A leucine in a loop of the target, a pentapeptide repeat-containing protein from Achromobacter, offered a large nonpolar side chain at a site otherwise rich in small and charged residues. The design set against it was a helical minibinder of 75 residues. All structures and changes in binding described here were computed by a predictive model, not measured.

Target sequence: MTQDLLHTTTGQDVDRNTLLALIDHAAGQPLSFEDCDFQHADFSRLDLRGARFTGCAIAGASFQGATLADTTWLRCRGGQANFASADASDAVFQHCDVNNANWRRARLAAARFQGCKLTGSDFDGIACLGWSLEECLLVGALVRGVSFRKSNIMQLDFSDADLAGSDFRDTVFHGGSLRNANLKNVRFEGADLREVDLNGIDLTAAARLAGATISKTQAAALLAELRISVI

Starting binder sequence: SEEEFEKLYKIIKKELEELVKNKKLSIKEKKDEFHKLFYEVEDIHKIIKDDKLWDKFYDLFMEYYKEIRKLSKKE

Here is the predicted structure of the unmutated complex.
């Protein structure tokens, strides 16, 4: 059975010139890369719509301003990749380690991250309607001014993250952590926080939990951090 | 102004209704047009910075995003 939608490249080092040749040869068909090395290469502004990346090394690679719509990334690895201003609408990242990645001003509408390490990554200025993240590490990530309104927050580790100005109204947290996160100006009206770790949050921001639901156990733990005994 | 907002809202809503109902477009084409429209409106929001108006647009886009997803599941 021939799959004429994919032009597969396996186990190669891919620089910009090689990728340009592959794009030209594919004549608009989606590319597939298995176990390829893209480290430190410049793929800025290239059209990679629908491409599939499996087991690829992308440390330090630049996709700045690239078209990554409908791409799929499975088990790719590499810190400090640059996705700034990329269009990654409907892109899927599964089991990827893209720590300290630059997503500034990226288009992430309907993008999906599942089981990803996004530690230290910068999401400032993204457009992300309908995006979903599940079972991701966002430890120390910059997620300022981002809306999660009306979503289910599935096992996201925001420990030490900067969430300032983000919108969690009418959300339901299913596990995960907000431990030591910066919650300045975060909106929680209607949020169900009963399953998320709230320890270590700045309680001068506790008034910002207005309208949220927490458990009695969580409330006691928060008050204990202020040295207030709950009997 | 509020009057200009209501005109824009009605225009966007009509475009989204027509997009979902357009039988000449594939699901992929509908998603592409939906994202294009959303990004244009979000660019306006970054300039205006009116949270109440944005909440209305956000809800509108989420409603029609869900409609497009329903169409995808019928494939």
């Amino acid at each position: 059975m021939t799959q004429d939608l994919l032009h597969t490249t396996t186990g190669q080092d891919v620089d910009r010139n090689t990728l340009l040749a592959l794009i030209d040869h594919a004549a608009g068909q989606p590319l597939s890369f298995e176990d390829c090395d893209f480290q430190h290469a410049d793929f800025s502004r290239l059209d990679l719509r629908g491409a599939r990346f499996t087991g690829c090394a992308i440390a330090g690679a630049s996709f700045q301003g690239a078209t990554l719509a409908d791409t799929t990334w499975l088990r790719c690895r590499g810190g400090q990749a640059n996705f700034a201003s990329a269009d990654a609408s409907d892109a899927v990242f599964q089991h990827c380690d893209v720590n300290n990645a630059n997503w500034r001003r990226a288009r992430l509408a309907a993008a999906r991250f599942q089981g990803c390490k996004l530690t230290g990554s910068d999401f400032d200025g993204i457009a992300c309607l309908g995006w979903s993240l599940e079972e991701c590490l966002l430890v120390g990530a910059l997620v300022r001014g981002v809306s999660f309104r009306k979503s289910n927050i599935m096992q996201l580790d925001f420990s030490d993250a900067d969430l300032a100005g983000s919108d969690f109204r009418d959300t339901v947290f299913h596990g995960g952590s907000l431990r030591n996160a910066n919650l300045k100006n975060v909106r929680f009206e209607g949020a169900d926080l009963r399953e998320v770790d709230l320890n270590g949050i700045d309680l001068t921001a506790a008034a910002r939990l207005a309208g949220a639901t927490i458990s009695k156990t969580q409330a006691a733990a928060l008050l204990a951090e202020l040295r207030i005994s709950v009997i | 102004s509020e009057e200009e907002f209501e005109k824009l809202y009605k225009i966007i809503k009509k475009e989204l209704e027509e997009l979902v109902k357009n039988k000449k477009l594939s699901i992929k084409e509908k998603k592409d047009e939906f994202h294009k429209l959303f990004y244009e409106v979000e660019d306006i929001h970054k300039i205006i910075k009116d949270d109440k108006l944005w909440d209305k647009f956000y809800d509108l886009f989420m409603e029609y995003y869900k409609e497009i997803r329903k169409l995808s599941k019928k494939e």

In the starting model, that leucine, L129, lay among binder residues F34 and F38 of helix 2 and Y58, F61 and M62 of helix 3. Binder H35 and Y39 covered the target's A109, while salt bridges reached target R49, D70, R149, K150 and R169.

In round 1, the mutation F38->Y in binder helix 2 was predicted to improve binding greatly. The phenylalanine had touched only target L129. Tyrosine kept that contact, added packing against A109 and A127, and hydrogen bonded to the backbone of C128 and L129. Elsewhere, binder R69 gained a salt bridge with target D90. The added hydroxyl probably suited this loop because it could satisfy backbone polar groups while the ring stayed against nonpolar side chains. This variant became the current lead.

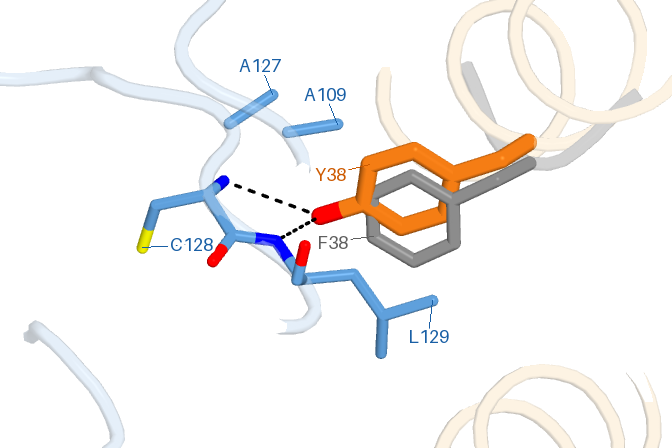
The F38->Y mutation, with the old side chain in gray, the new one in orange, and target A109, A127, C128 and L129 in blue. Here and below, any dashes link polar atoms that lie close in one sampled model; only those that persist from model to model count as bonds in the text.

Round 2 tried Y38->V + Y39->L in helix 2, and predicted binding was far weaker. In the lead, binder Y39 had rested against target R107, A109 and A127 and hydrogen bonded to S89 and the backbone of A109. The variant could not be placed reliably on the target, so its contacts were unknown. Valine and leucine lack both ring and hydroxyl, a plausible reason for the loss, though the two effects could not be separated.

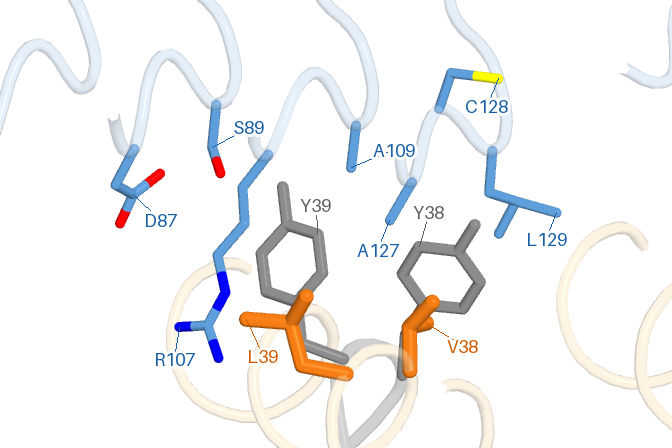
Y38->V + Y39->L, laid onto the earlier design's pose, beside target S89, R107, A109, A127, C128 and L129.

The round 3 variant, D32->W + Y39->W, was predicted to bind much more weakly than the lead. These helix 2 mutations removed the carboxylate that paired with target R49 and the hydroxyl of binder Y39, and no dependable binding arrangement emerged. Tryptophan is aromatic but may have been too bulky for the tyrosine's place; the change at position 32 could also have been responsible.

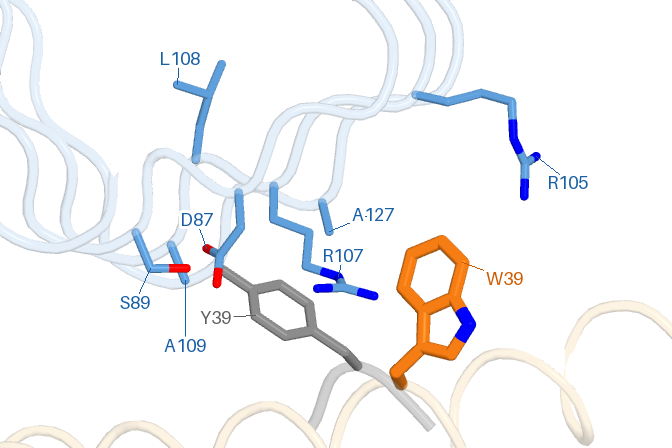
Y39->W near target S89, R107, A109 and A127.

Round 4 combined Y39->R in helix 2 with D51->P in helix 3, a pair predicted to impair binding severely. Arginine held none of the tyrosine's contacts, and proline made no lasting contact where aspartate had grazed target R187. Binder H35 and Y38 also came away from target A109, and H35 lost its hydrogen bond to D90, which instead paired with binder K31 and Y65. A flexible cation was probably a poor replacement for a ring beside target R107, although proline may also have disturbed its helix.

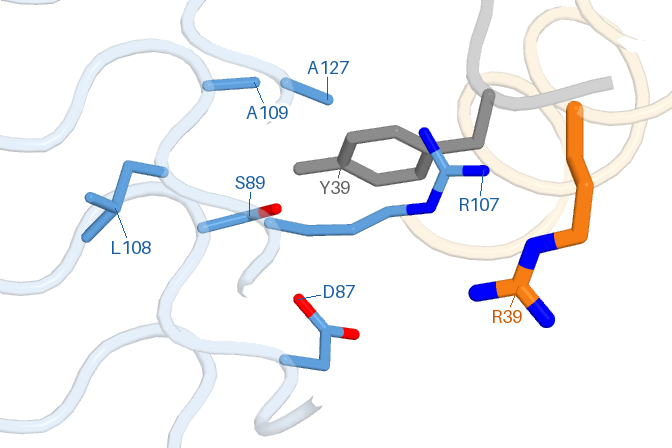
Y39->R with target D87, S89, R107, A109 and A127.

With H45->L in helix 2 and Y65->F in helix 3, the round 5 design was predicted to bind more tightly. Position 45 had no persistent contact with the target before or after. At position 65, phenylalanine preserved the packing on target A110 and G130 and also reached L129. The tyrosine there had made no hydrogen bond to the target, so a wholly nonpolar ring may have fitted better. Leucine, which favors helices, could equally have helped within the binder. H45->L + Y65->F joined Y38 in the current lead.

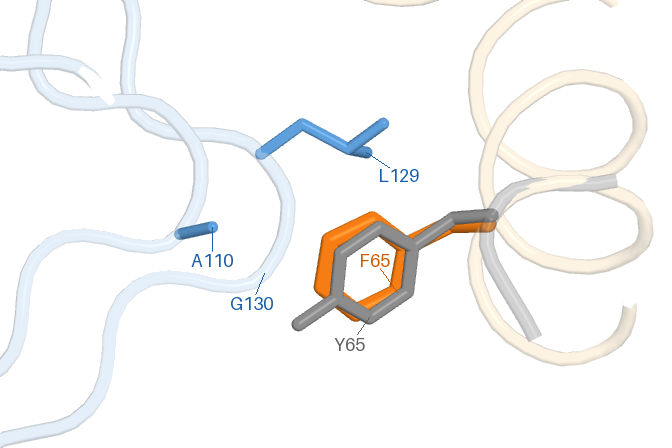
Y65->F beside target A110, L129 and G130.

In round 6, Y38->F + Y39->A made predicted binding much weaker. Binder F38 touched only target L129, without the backbone hydrogen bonds, and A39 had no stable contact. Farther along helix 2, E42 left target A127 and K46 lost a hydrogen bond to the backbone of G125. Since undoing round 1 could itself explain a large loss, the cost of the alanine remained uncertain.

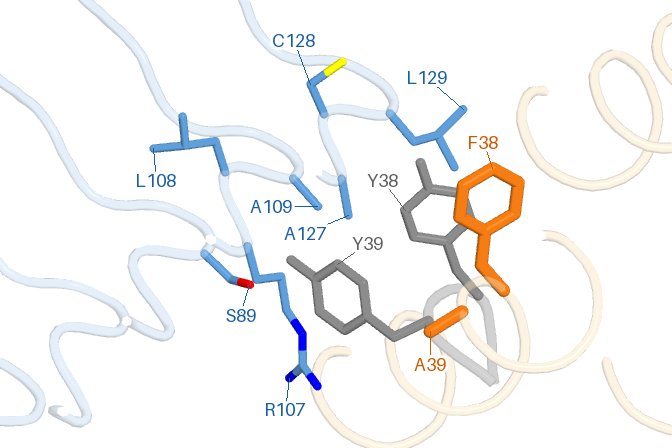
Y38->F + Y39->A with target S89, R107, A109, A127, C128 and L129.

Round 7 introduced K28->Q + Y58->F, which left predicted binding essentially unchanged. In helix 2, glutamine gave up the lysine's salt bridge with target D70 but also removed a positive charge near target R49, effects that may have offset each other. In helix 3, F58 lay against target L129 and R149 just as the tyrosine had, suggesting that the ring sufficed. The lead was retained.

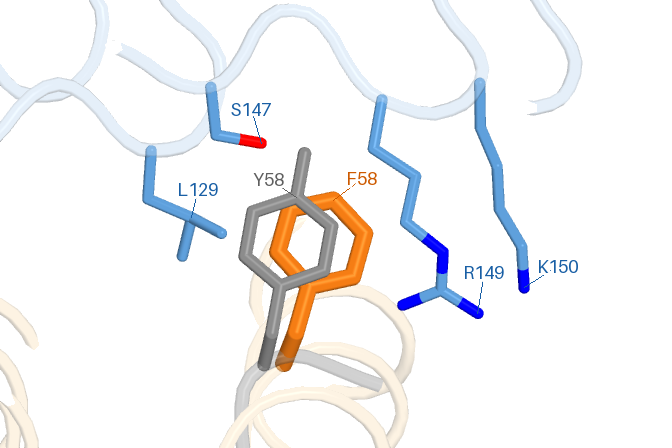
Y58->F near target L129, S147, R149 and K150.

The helix 2 mutation E42->F, in round 8, was predicted neither to improve nor to impair binding. Glutamate had leaned on target A127, whereas phenylalanine found no regular partner. Binder Y58 gained contact with target S147, and binder F61 lost contact with L129. The extra nonpolar surface apparently offered little where it did not meet the target, and it was not kept.

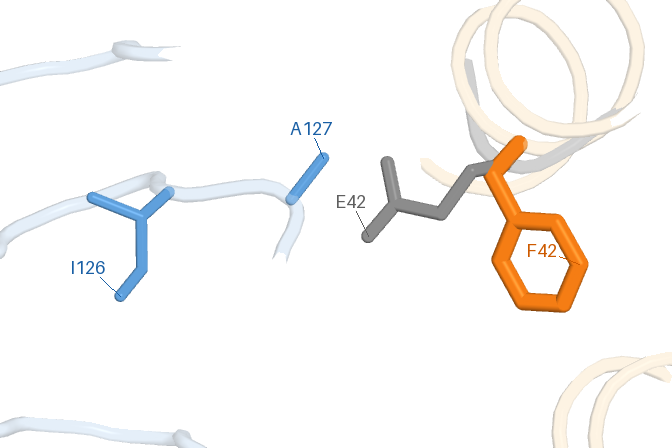
E42->F beside target I126 and A127.

Round 9 paired K28->Q + E42->F, and the variant was predicted to bind about as well as the lead. This time binder Q28 hydrogen bonded to target D70, replacing the salt bridge with a neutral interaction. F42 again made no lasting contact, while binder W54 met target S147 and F61 left L129. Neither mutation was carried forward.

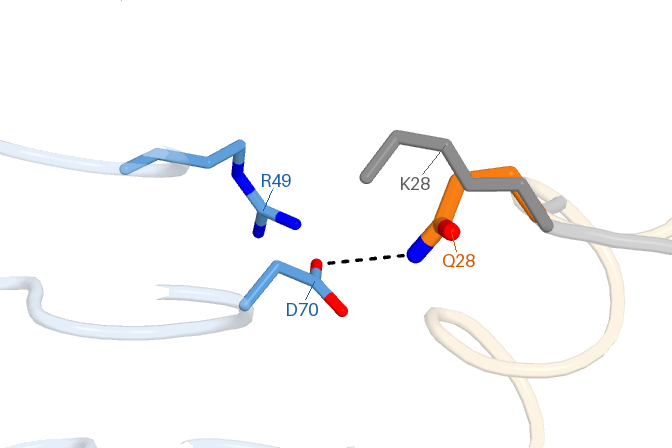
K28->Q with target R49 and D70.

Round 10 made the single mutation F61->S in helix 3, and the design was predicted to bind far worse. Serine only brushed target L129, against which the phenylalanine had packed, and the binder shifted. Its F34 lost L129 and its K28 lost the bridge to D70, while its V41 and E42 found new contacts on L129 and C128, respectively. Rounds 8 and 9 had lost the contact between F61 and L129 without penalty, so that contact alone was an unlikely explanation. More probably, the large ring also supported the helix packing that positioned its neighbors.

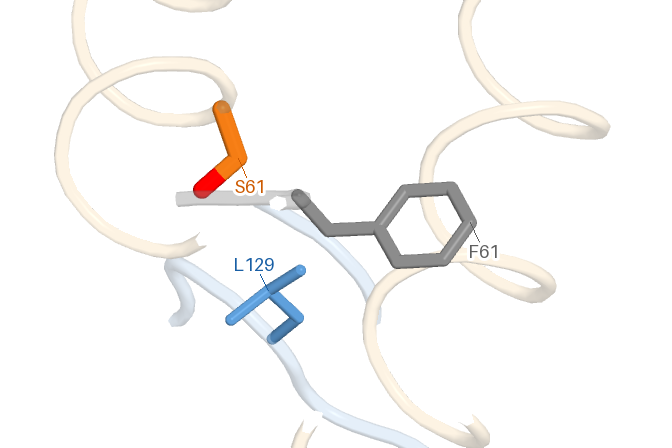
F61->S next to target L129.

Predicted binding held steady in round 11 with M62->L in helix 3. Leucine packed against target L129 as methionine had, and binder Y58 picked up a contact with target S147. One medium-sized nonpolar side chain seemed to serve as well as the other, and the lead stayed as it was.

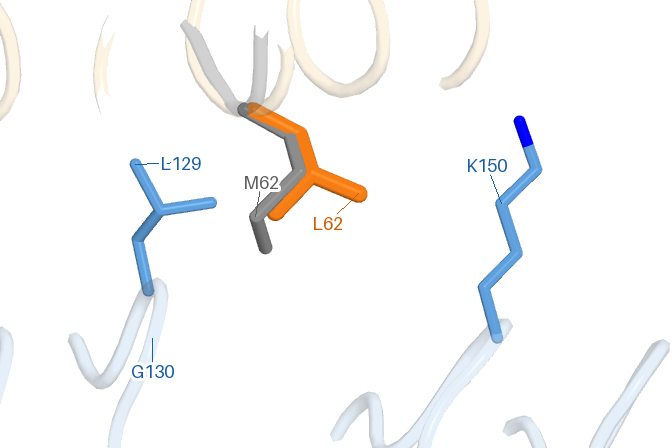
M62->L near target L129, G130 and K150.

For K28->Q + M62->L, in round 12, predicted binding was again comparable to that of the lead. Binder Q28 only skimmed target R49 and D70, and L62 stayed on L129, although binder F61 slipped off it. The outcome was consistent with some tolerance for modest substitutions at both positions, and neither was adopted.

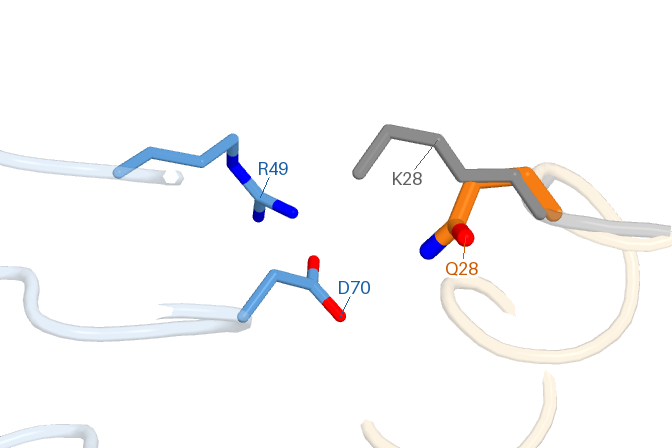
K28->Q beside target R49 and D70.

Round 13 tested S1->G in the loop at the binder's amino terminus, with no appreciable effect on predicted binding. Neither residue made sustained contact with the target, so any added flexibility presumably had little bearing on the interface. Serine was kept.

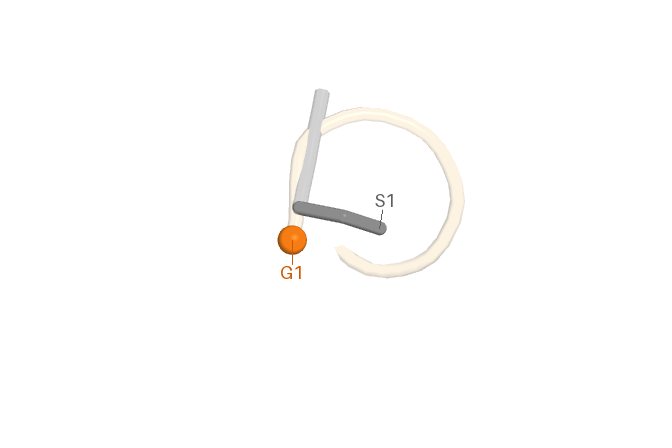
S1->G, with no target residue close enough to be drawn.

In round 14, K28->Q alone gave a design predicted to bind about as tightly as the lead, which it did not replace. Glutamine made only glancing contact with target R49 and D70. In isolation, the mutation showed that the salt bridge to D70 was dispensable in the model, perhaps because repulsion from R49 had cancelled much of its benefit.

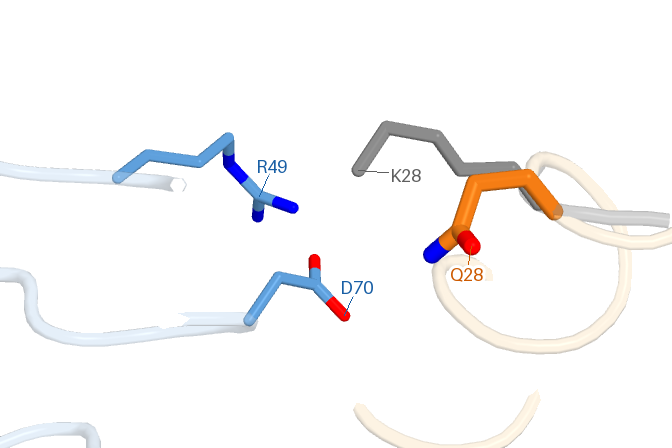
K28->Q shown with target R49 and D70.

Round 15 reversed a charge in helix 1 with E2->K, and predicted binding remained about the same. Neither glutamate nor lysine engaged the target, which probably explained the indifference to charge. The mutation was set aside.

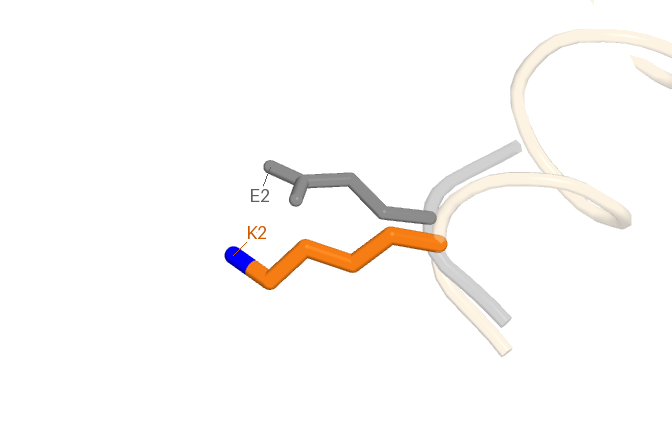
E2->K, with no target residue near enough to appear.

The best design overall was the lead from round 5, carrying F38->Y + H45->L + Y65->F. It was predicted to bind far more tightly than the starting design, and its interface was modelled with confidence.

Final binder sequence: SEEEFEKLYKIIKKELEELVKNKKLSIKEKKDEFHKLYYEVEDILKIIKDDKLWDKFYDLFMEYFKEIRKLSKKE

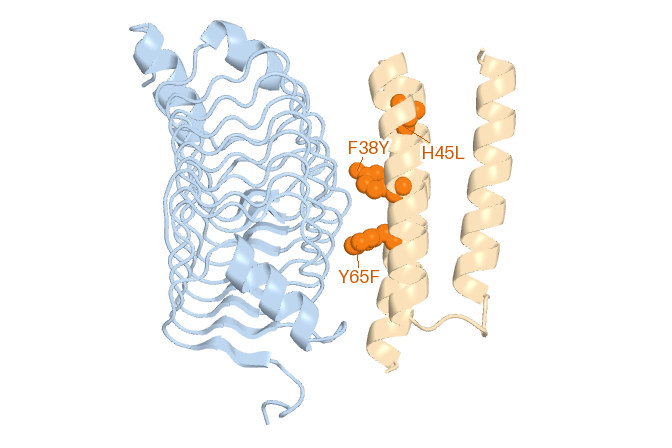
The whole final complex, with the target in pale blue, the binder in pale orange, and side chains that differ from the start as orange spheres.

The predictions favored a binder that surrounded target L129 with nonpolar surface, supplied by F34, Y38, Y58, F61, M62 and F65, while hydrogen bonding to the nearby backbone. The clearest preferences were for tyrosine over phenylalanine at binder position 38, where the hydroxyl had partners, and for phenylalanine over serine at 61. Tyrosine also appeared to suit position 39, covering target R107, A109 and A127 and bonding to S89, although it was never changed alone. Position 62 accepted leucine and position 58 appeared to accept phenylalanine, while F65 and L45 were favored as a pair.

Around this center, binder H35 and R69 paired with target D90, and acidic D32, D55 and D59 met target arginines, but none was tested singly. The mutations at binder positions 1, 2, 28 and 42 made little difference. What the predictions advised against was exchanging the aromatic residues at 38, 39 and 61 for side chains that could not reproduce their shape or, for the tyrosines, their hydrogen bonds.